Changes to a minibinder against a Planctomycetota release factor domain protein

The target is a prokaryotic-type class I peptide chain release factors domain-containing protein from Planctomycetota, or possibly one domain of it: MPSGIDHPAAWPVPELLKRCDVKRLRRGGPGGQHRNKVETAVIVHDPVSGQSGEGNERRSQEANRQVAIFRLRVNLAIHVIDEIDLSATPSELWRSRLRSGKVSVNPTHDDFPALLAEAITVLQAESWDVSAAATRLGCSTSQLVKFLKNESAAFALLNRHRDQLGLKRLK

The starting design is a 78-residue minibinder: MPIVFRAKGVTYRFESSAELREFLRFLLEEYGLDYMDFPQPFDENGQPTEEFEDHLILQGENPRVAEAYEEWLRRRRQ

Predicted complex (target, then binder):
Amino acid sequence: MPSGIDHPAAWPVPELLKRCDVKRLRRGGPGGQHRNKVETAVIVHDPVSGQSGEGNERRSQEANRQVAIFRLRVNLAIHVIDEIDLSATPSELWRSRLRSGKVSVNPTHDDFPALLAEAITVLQAESWDVSAAATRLGCSTSQLVKFLKNESAAFALLNRHRDQLGLKRLK
Amino acid sequence: MPIVFRAKGVTYRFESSAELREFLRFLLEEYGLDYMDFPQPFDENGQPTEEFEDHLILQGENPRVAEAYEEWLRRRRQ
């Protein structure tokens, strides 16, 4: 199984969960006296990073737990940006998703948060130069931008850094 | 309709998609700067799609592309 970078969003989920708090919440239906008392909403909180994920739209607690974990890992990718040795990139996981300079991943796939963390970490290491980051990652600049657009908060993060550098916002 | 985009203080202007294609060919042939092949780089109005416009902006941030644009304009005046 291909390894991503050393980042909490790329860790095996059981390893990440060792440091997390899982909380079950009641999420509303009308009327307290008719409410199902089984908690179905799930929050997974990582006290080390301060990031959380919540699943509240599924019918089962286990499905909501999986949603919460996925959302936590996405939030880790966006908000926890570690320094990295660029020689460790692209990771085996990232390389497994390349096809002739194109990045192939379904944004609902469990690998997506790890790939997102790698892209953002490389962008920071390259001072938010999209072309330099794309070269490091072995994909085209358009493919890196398209990949980031799969998560609007990640694309917004890129544009915030571009604004700070006096560069035009990408659409 | 003209195609206009700005990158790092340079305004790139082309009077048509055909003129822009000429510049992209100039980049490849004279400067060795390859551009991405897009299946649909222009919309029905001859304007870059959003994805292609982002690509053009990112290419225009490369100082070698800015240099090539100045040279391309200079040759066209002669």
């Amino acid at each position: 199984m291909p390894s991503g970078i050393d980042h909490p969003a790329a860790w095996p989920v059981p390893e990440l969960l060792k440091r997390c708090d899982v909380k079950r919440l009641r999420r509303g239906g009308p009327g307290g006296q008719h409410r199902n008392k089984v908690e179905t909403a799930v929050i997974v909180h990582d006290p080390v990073s301060g990031q959380s994920g919540e699943g509240n739209e599924r019918r089962s607690q286990e499905a909501n737990r999986q949603v919460a974990i996925f959302r936590l890992r996405v939030n880790l990718a966006i908000h926890v940006i570690d320094e990295i040795d660029l020689s460790a990139t692209p990771s085996e996981l990232w390389r497994s998703r390349l096809r002739s300079g194109k990045v192939s991943v379904n944004p609902t796939h469990d690998d997506f948060p790890a790939l997102l963390a790698e892209a953002i970490t490389v962008l920071q290491a390259e001072s938010w130069d999209v072309s330099a980051a794309a070269t490091r990652l072995g994909c085209s600049t358009s493919q890196l931008v398209k990949f980031l657009k799969n998560e609007s908060a990640a694309f917004a993060l890129l544009n915030r850094h571009r604004d700070q550098l006096g560069l035009k916002r990408l659409k | 309709m003209p195609i206009v985009f700005r990158a790092k203080g340079v305004t790139y202007r082309f009077e048509s998609s055909a003129e822009l294609r000429e510049f992209l060919r100039f980049l490849l042939e004279e400067y060795g700067l390859d551009y991405m092949d897009f299946p649909q780089p222009f919309d029905e109005n001859g304007q870059p799609t959003e994805e292609f416009e982002d690509h053009l902006i990112l290419q225009g941030e490369n100082p070698r592309v800015a240099e090539a644009y100045e040279e391309w304009l200079r040759r066209r005046r002669q």

The site lies toward the target's C-terminus and mixes basic, hydrophobic and small polar side chains. From the binder's second helix, D54 and E61 form salt bridges with target K149 and R162 respectively, I57 rests against target K168, and L58 meets target V130 and L170. In the binder's loops, K8 touches target L167, M36 touches target S140, and F38 touches target S142. All structures and binding outcomes here are computer predictions, not measurements.

1. F38K, D54Y and Q59H together seem to hurt predicted binding. Beforehand, binder F38 rests on target S142, and binder D54 pairs with K149, lies against L170 and K171, and hydrogen bonds to the K171 backbone. Binder Q59, in helix 2, only grazes target T141. The variant cannot be placed reliably on the target. Removing an acid and adding a lysine may suit this basic surface poorly, but the changes cannot be judged separately.

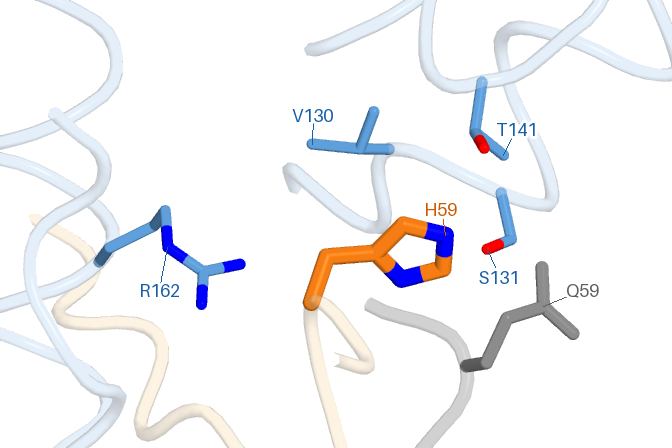
Q59H laid onto the earlier design's pose, with the old side chain in gray, the new one in orange, and target V130, S131, T141 and R162 in blue. In every panel, a dashed line is a polar contact in that particular model; the discussion ignores those that don't recur across predictions.

2. I57Y is classed as affinity-reducing in the prediction. The binder's isoleucine lies against target K168, and with tyrosine there is no dependable model of the complex. A long aromatic ring may fit this spot on helix 2 less well than a compact aliphatic side chain.

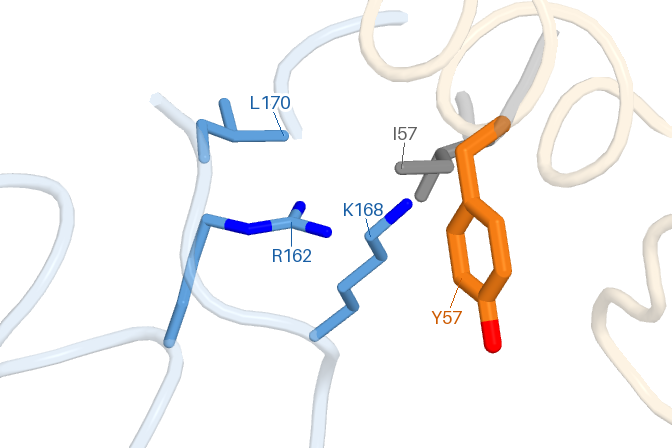
I57Y beside target R162, K168 and L170.

3. As for M36N, E51D and D54W, the binder is expected to end up binding worse. The original M36 touches target S140, while binder E51, in helix 2, just brushes K146. Tryptophan cannot reproduce the salt bridge from binder D54 to target K149, but the variant's placement is uncertain and any of the changes could be responsible.

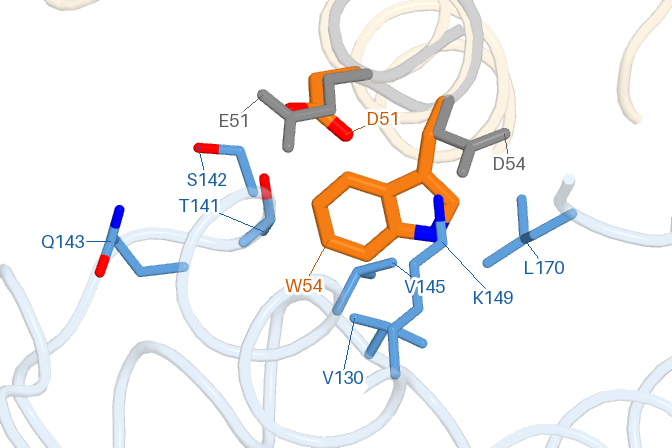
D54W and E51D overlaid on the earlier pose, near target S142, Q143, V145, K149 and L170.

4. E61W, in the binder's second helix, is predicted to disfavor binding to the target. Glutamate pairs with target R162 and also lies against L167. Tryptophan could in principle cover a leucine, but it offers the arginine no opposite charge. No clear binding arrangement emerges, which suggests that the charge matters or that the ring is too large.

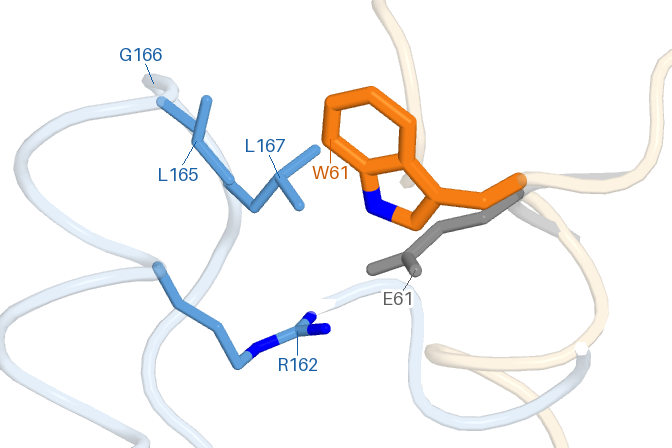
E61W on the earlier pose, with target R162, L165, G166 and L167.

5. F38Y with E61Y appears to hurt modelled binding. The first change adds a hydroxyl to the binder ring that contacts target S142, and the second again removes the acid facing target R162. The complex is left poorly defined. Given variant 4, E61Y is a plausible cause, and the effect of F38Y remains unknown.

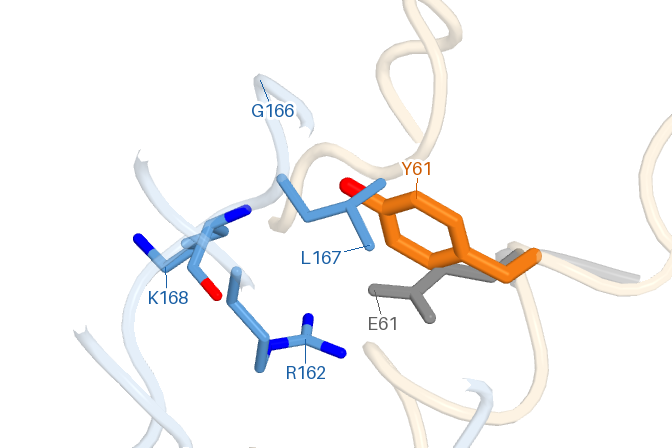
E61Y on the earlier pose, with target R162, G166, L167 and K168.

6. The variant carrying E50R and D54S is predicted to be affinity-reducing. Binder E50, in helix 2, sits just within reach of target K171, and binder D54 engages both K149 and K171. The changes replace these acids with a positive charge and a short neutral side chain. A poorer charge match with the lysines is a reasonable inference, though there is no trustworthy pose to confirm it.

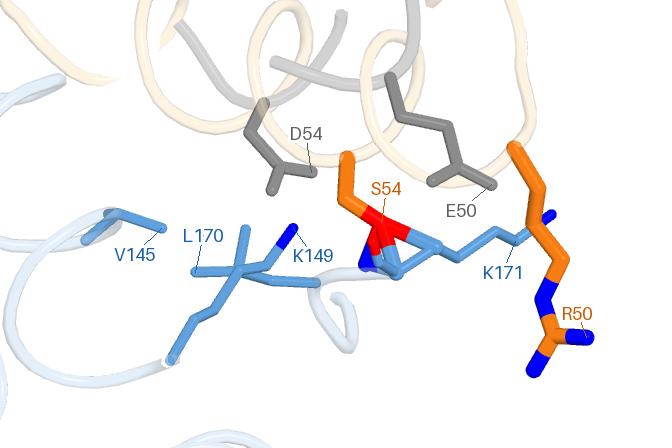
D54S and E50R near target V145, K149, L170 and K171.

7. With Y35D, the binder ends up with better predicted binding. The loop tyrosine has no consistent contact with the target, whereas aspartate settles against target S140. Elsewhere, binder D37 gains a salt bridge with target K102, and binder L58 reaches T141. A small polar residue may let the loop sit more closely on this patch of serines and threonine. The variant becomes the best design so far, and Y35D is carried forward.

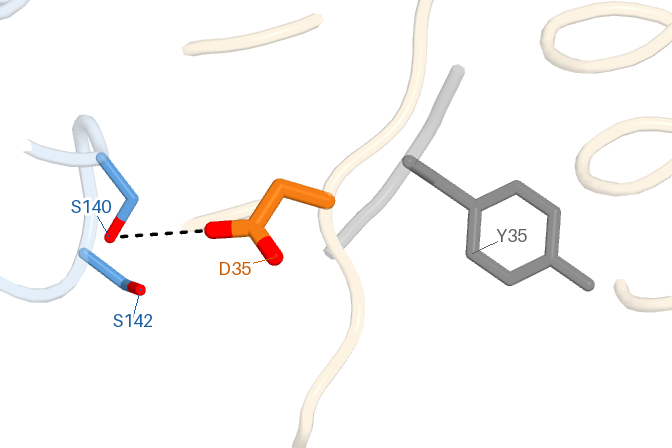
Y35D beside target S140 and S142.

8. K8D and F38D seem to hurt predicted binding badly relative to the Y35D design. These binder loop residues previously lie against target L167 and S142 respectively, and the variant has no reliable placement. Aspartate lacks both the long carbon chain of lysine and the broad ring of phenylalanine, so lost packing may outweigh any attraction to the basic site.

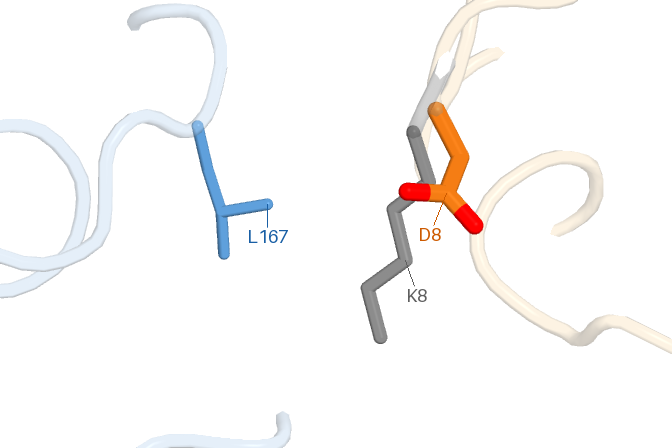
K8D beside target L167.

9. E50I with E61D is classed as strongly affinity-reducing by the calculation. In the best design so far, binder E50 lies against target K171 and binder E61 pairs with R162. Isoleucine removes a charge, while aspartate keeps its charge on a shorter side chain. Reach may therefore matter at position 61, but the pose is uncertain and E50I could also account for the loss.

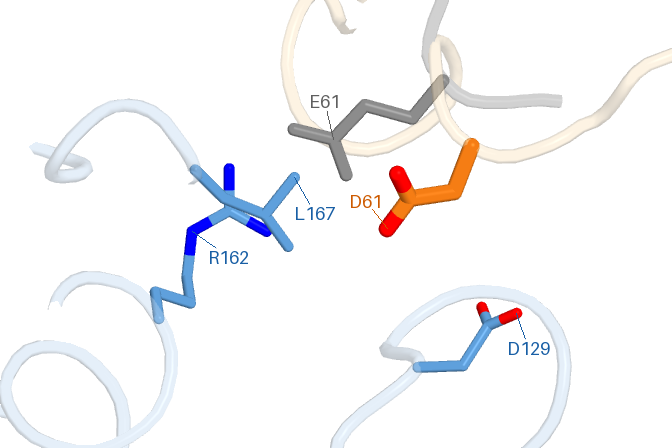
E61D on the earlier pose, with target D129, R162 and L167.

10. As for D35G and L58F, the binder is predicted to bind far worse. Glycine removes the binder side chain touching target S140 and may loosen the loop. Phenylalanine puts a rigid ring where binder L58 fits among target V130, T141 and L170, and may crowd them. With no settled model of the complex, neither explanation can be singled out.

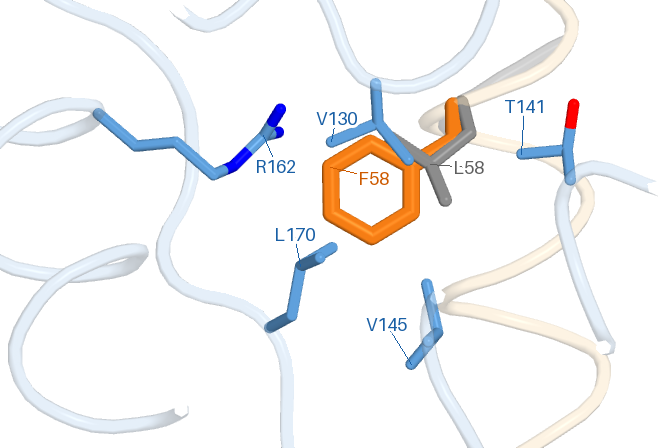
L58F on the earlier pose, among target V130, T141, V145, R162 and L170.

11. D37K, D54F and L58E, all in the binding region, are computed to strongly disfavor binding. The binder loses the acids that pair with target K102 and K149, and a charge replaces the leucine facing hydrophobic V130 and L170. Each is a plausible liability, and together they leave no convincing bound arrangement.

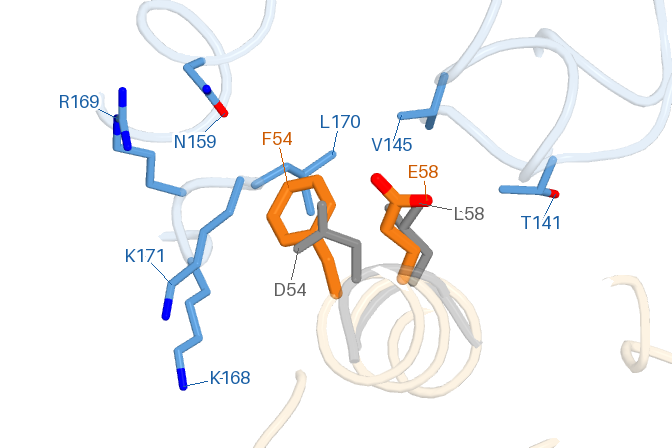
D54F and L58E on the earlier pose, near target T141, V145, L170 and K171.

12. K8R with F38D seems to hurt binding in the model. Binder R8 keeps the contact with target L167, but D38 loses the ring's contact with S142. Binder D37 gives up its salt bridge with target K102 and hydrogen bonds to S140 and S142, while binder D35 gains contact with T141. The loss is smaller than in variant 8, which differs only at position 8, suggesting that a long basic side chain suits that position better than a short acid.

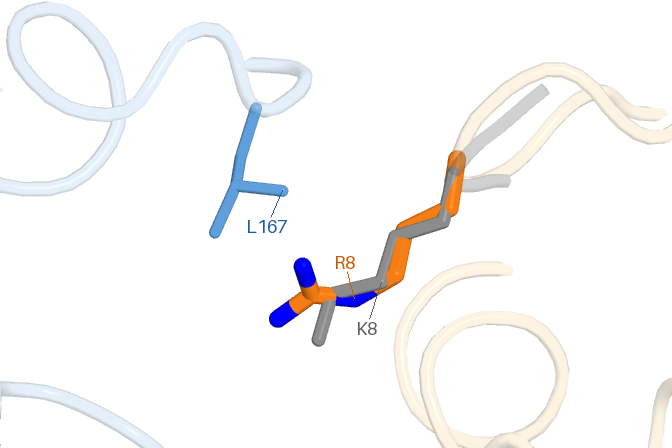
K8R beside target L167.

13. E61N is predicted to be strongly affinity-reducing. Asparagine is polar, but it is neutral and shorter than the binder glutamate that spans target L167 and R162, and the variant cannot be positioned with confidence. Since both small and large replacements fare poorly, glutamate's combination of charge and length is a likelier explanation than crowding alone.

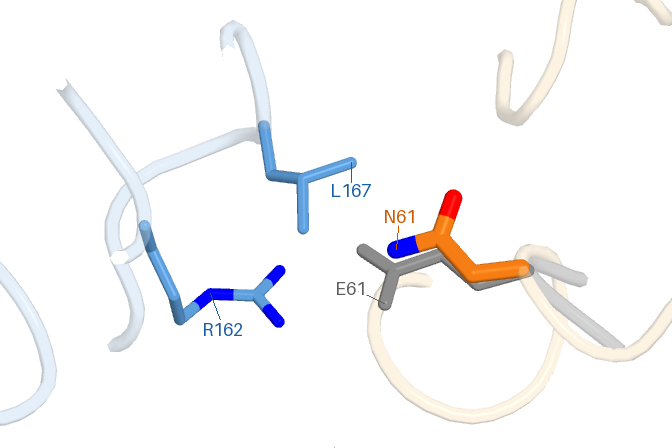
E61N on the earlier pose, with target R162 and L167.

14. With D54Q and H55I, the binder is expected to end up binding far better. Binder Q54 loses the salt bridge with target K149 but keeps the L170 contact and the hydrogen bond to the K171 backbone. Next to it in helix 2, H55 only skims target S142, whereas I55 packs against T141 and S142. The binder shifts, and its N62 now touches and hydrogen bonds to target S131, while its D37, E50 and I57 lose their respective contacts with K102, K171 and K168. Closer packing may more than repay the lost salt bridges, although neither change is tested alone. Both are carried forward in the best design so far.

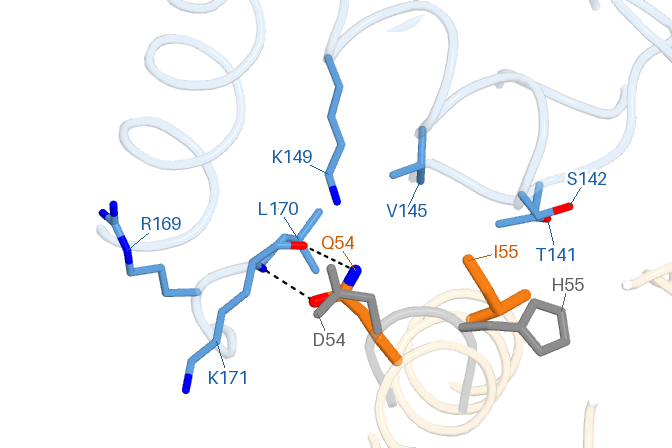
D54Q and H55I with target T141, S142, K149, L170 and K171.

15. R21M, D35A and Q59L together are predicted to favor binding to the target. Binder position 21, in helix 1, makes no lasting contact before or after, and position 59 stays at the fringe of target S131 and T141. Alanine gives up all of binder D35's packing and hydrogen bonds along target S140, T141 and S142. However, binder D34 gains a backbone-to-backbone hydrogen bond with T141, and binder N62 reaches D129. The loop may settle better this way, but the contacts do not clearly explain the gain. All three changes join the best design so far.

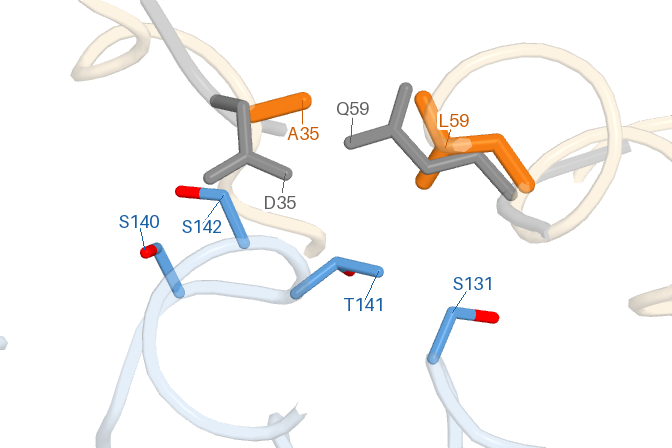
D35A and Q59L near target S131, S140, T141 and S142.

16. E53D and Q54D appear to hurt predicted binding severely. In helix 2, binder E53 has no stable partner, whereas D53 forms a salt bridge with target K171, and D54 restores the one with K149. The binder shifts, bringing its I57 against target K168 and L170 and giving its A35 backbone a hydrogen bond to T141. Meanwhile binder K8 leaves L167, and binder D34 loses both its S140 contact and its backbone bond with T141. The new charge pairs may pull the binder into a less favorable position overall.

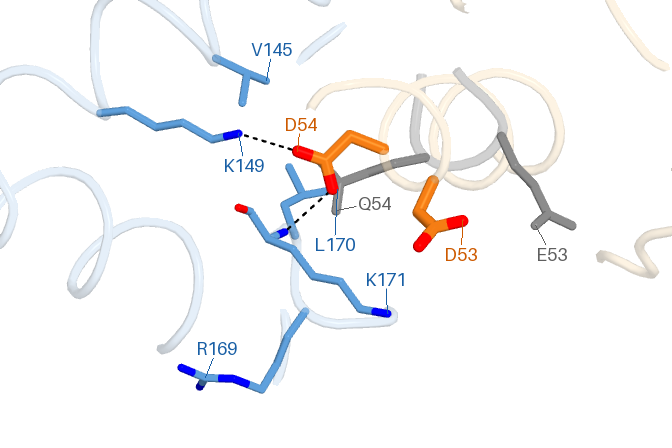
Q54D and E53D with target V145, K149, R169, L170 and K171.

17. L33T is classed as strongly affinity-reducing in the prediction. This binder loop leucine lies against target S131, and the threonine variant has no well-defined pose. Threonine is shorter, more polar and branched near the backbone, so it may fail to fill the same space or may reshape the loop next to binder D34.

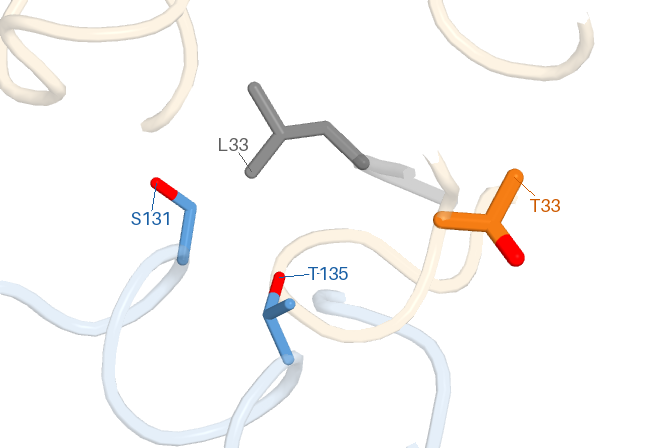
L33T on the earlier pose, with target S131 and T135.

The best design overall is variant 15, which differs from the start by R21M, Y35A, D54Q, H55I and Q59L. Its interface is modelled with confidence, and its predicted binding is far better than that of the starting design.

Final sequence: MPIVFRAKGVTYRFESSAELMEFLRFLLEEYGLDAMDFPQPFDENGQPTEEFEQILILLGENPRVAEAYEEWLRRRRQ

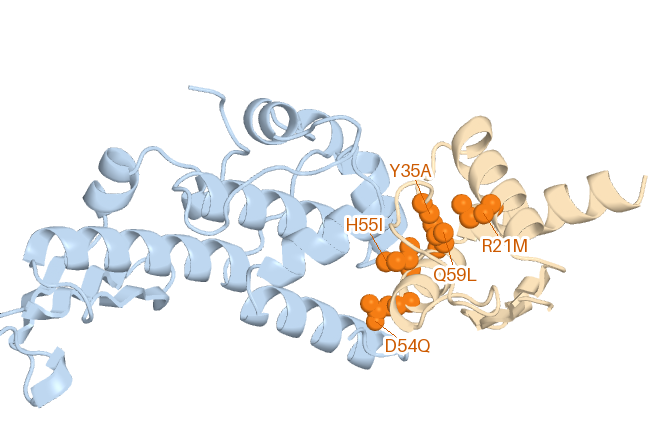
The final complex, with the target in pale blue, the binder in pale orange, and side chains that differ from the start as orange spheres.

Against this target, the predictions favor an interface shared between the binder's second helix and its loops. On the helix, they favor glutamate at 61 to reach target R162, and leucine at 58 against V130, T141 and L170, although 58 is only changed alongside other positions. They also favor neutral, hydrogen-bonding Q54 together with aliphatic I55, facing the target's K171 backbone and its T141 and S142 respectively. Just beyond the helix, binder N62 supplies a polar partner for target S131.

In the binder's loops, the favored arrangement has leucine at 33 against target S131, the D34 backbone bonded to T141, D37 hydrogen bonded to S140 and S142, and the F38 ring on S142. Binder position 35 does well with a small residue, either aspartate or alanine, and position 8 with a long basic side chain beside target L167.

The predictions argue against replacing binder E61, shortening L33 to threonine, or putting tyrosine at 57. Combinations with aromatics at 54 or 58, or a charge at 38, also fare poorly. Although the site is basic, extra acids and salt bridges do not reliably improve predicted binding, and preserving the fit along target S140 to S142 appears to matter more.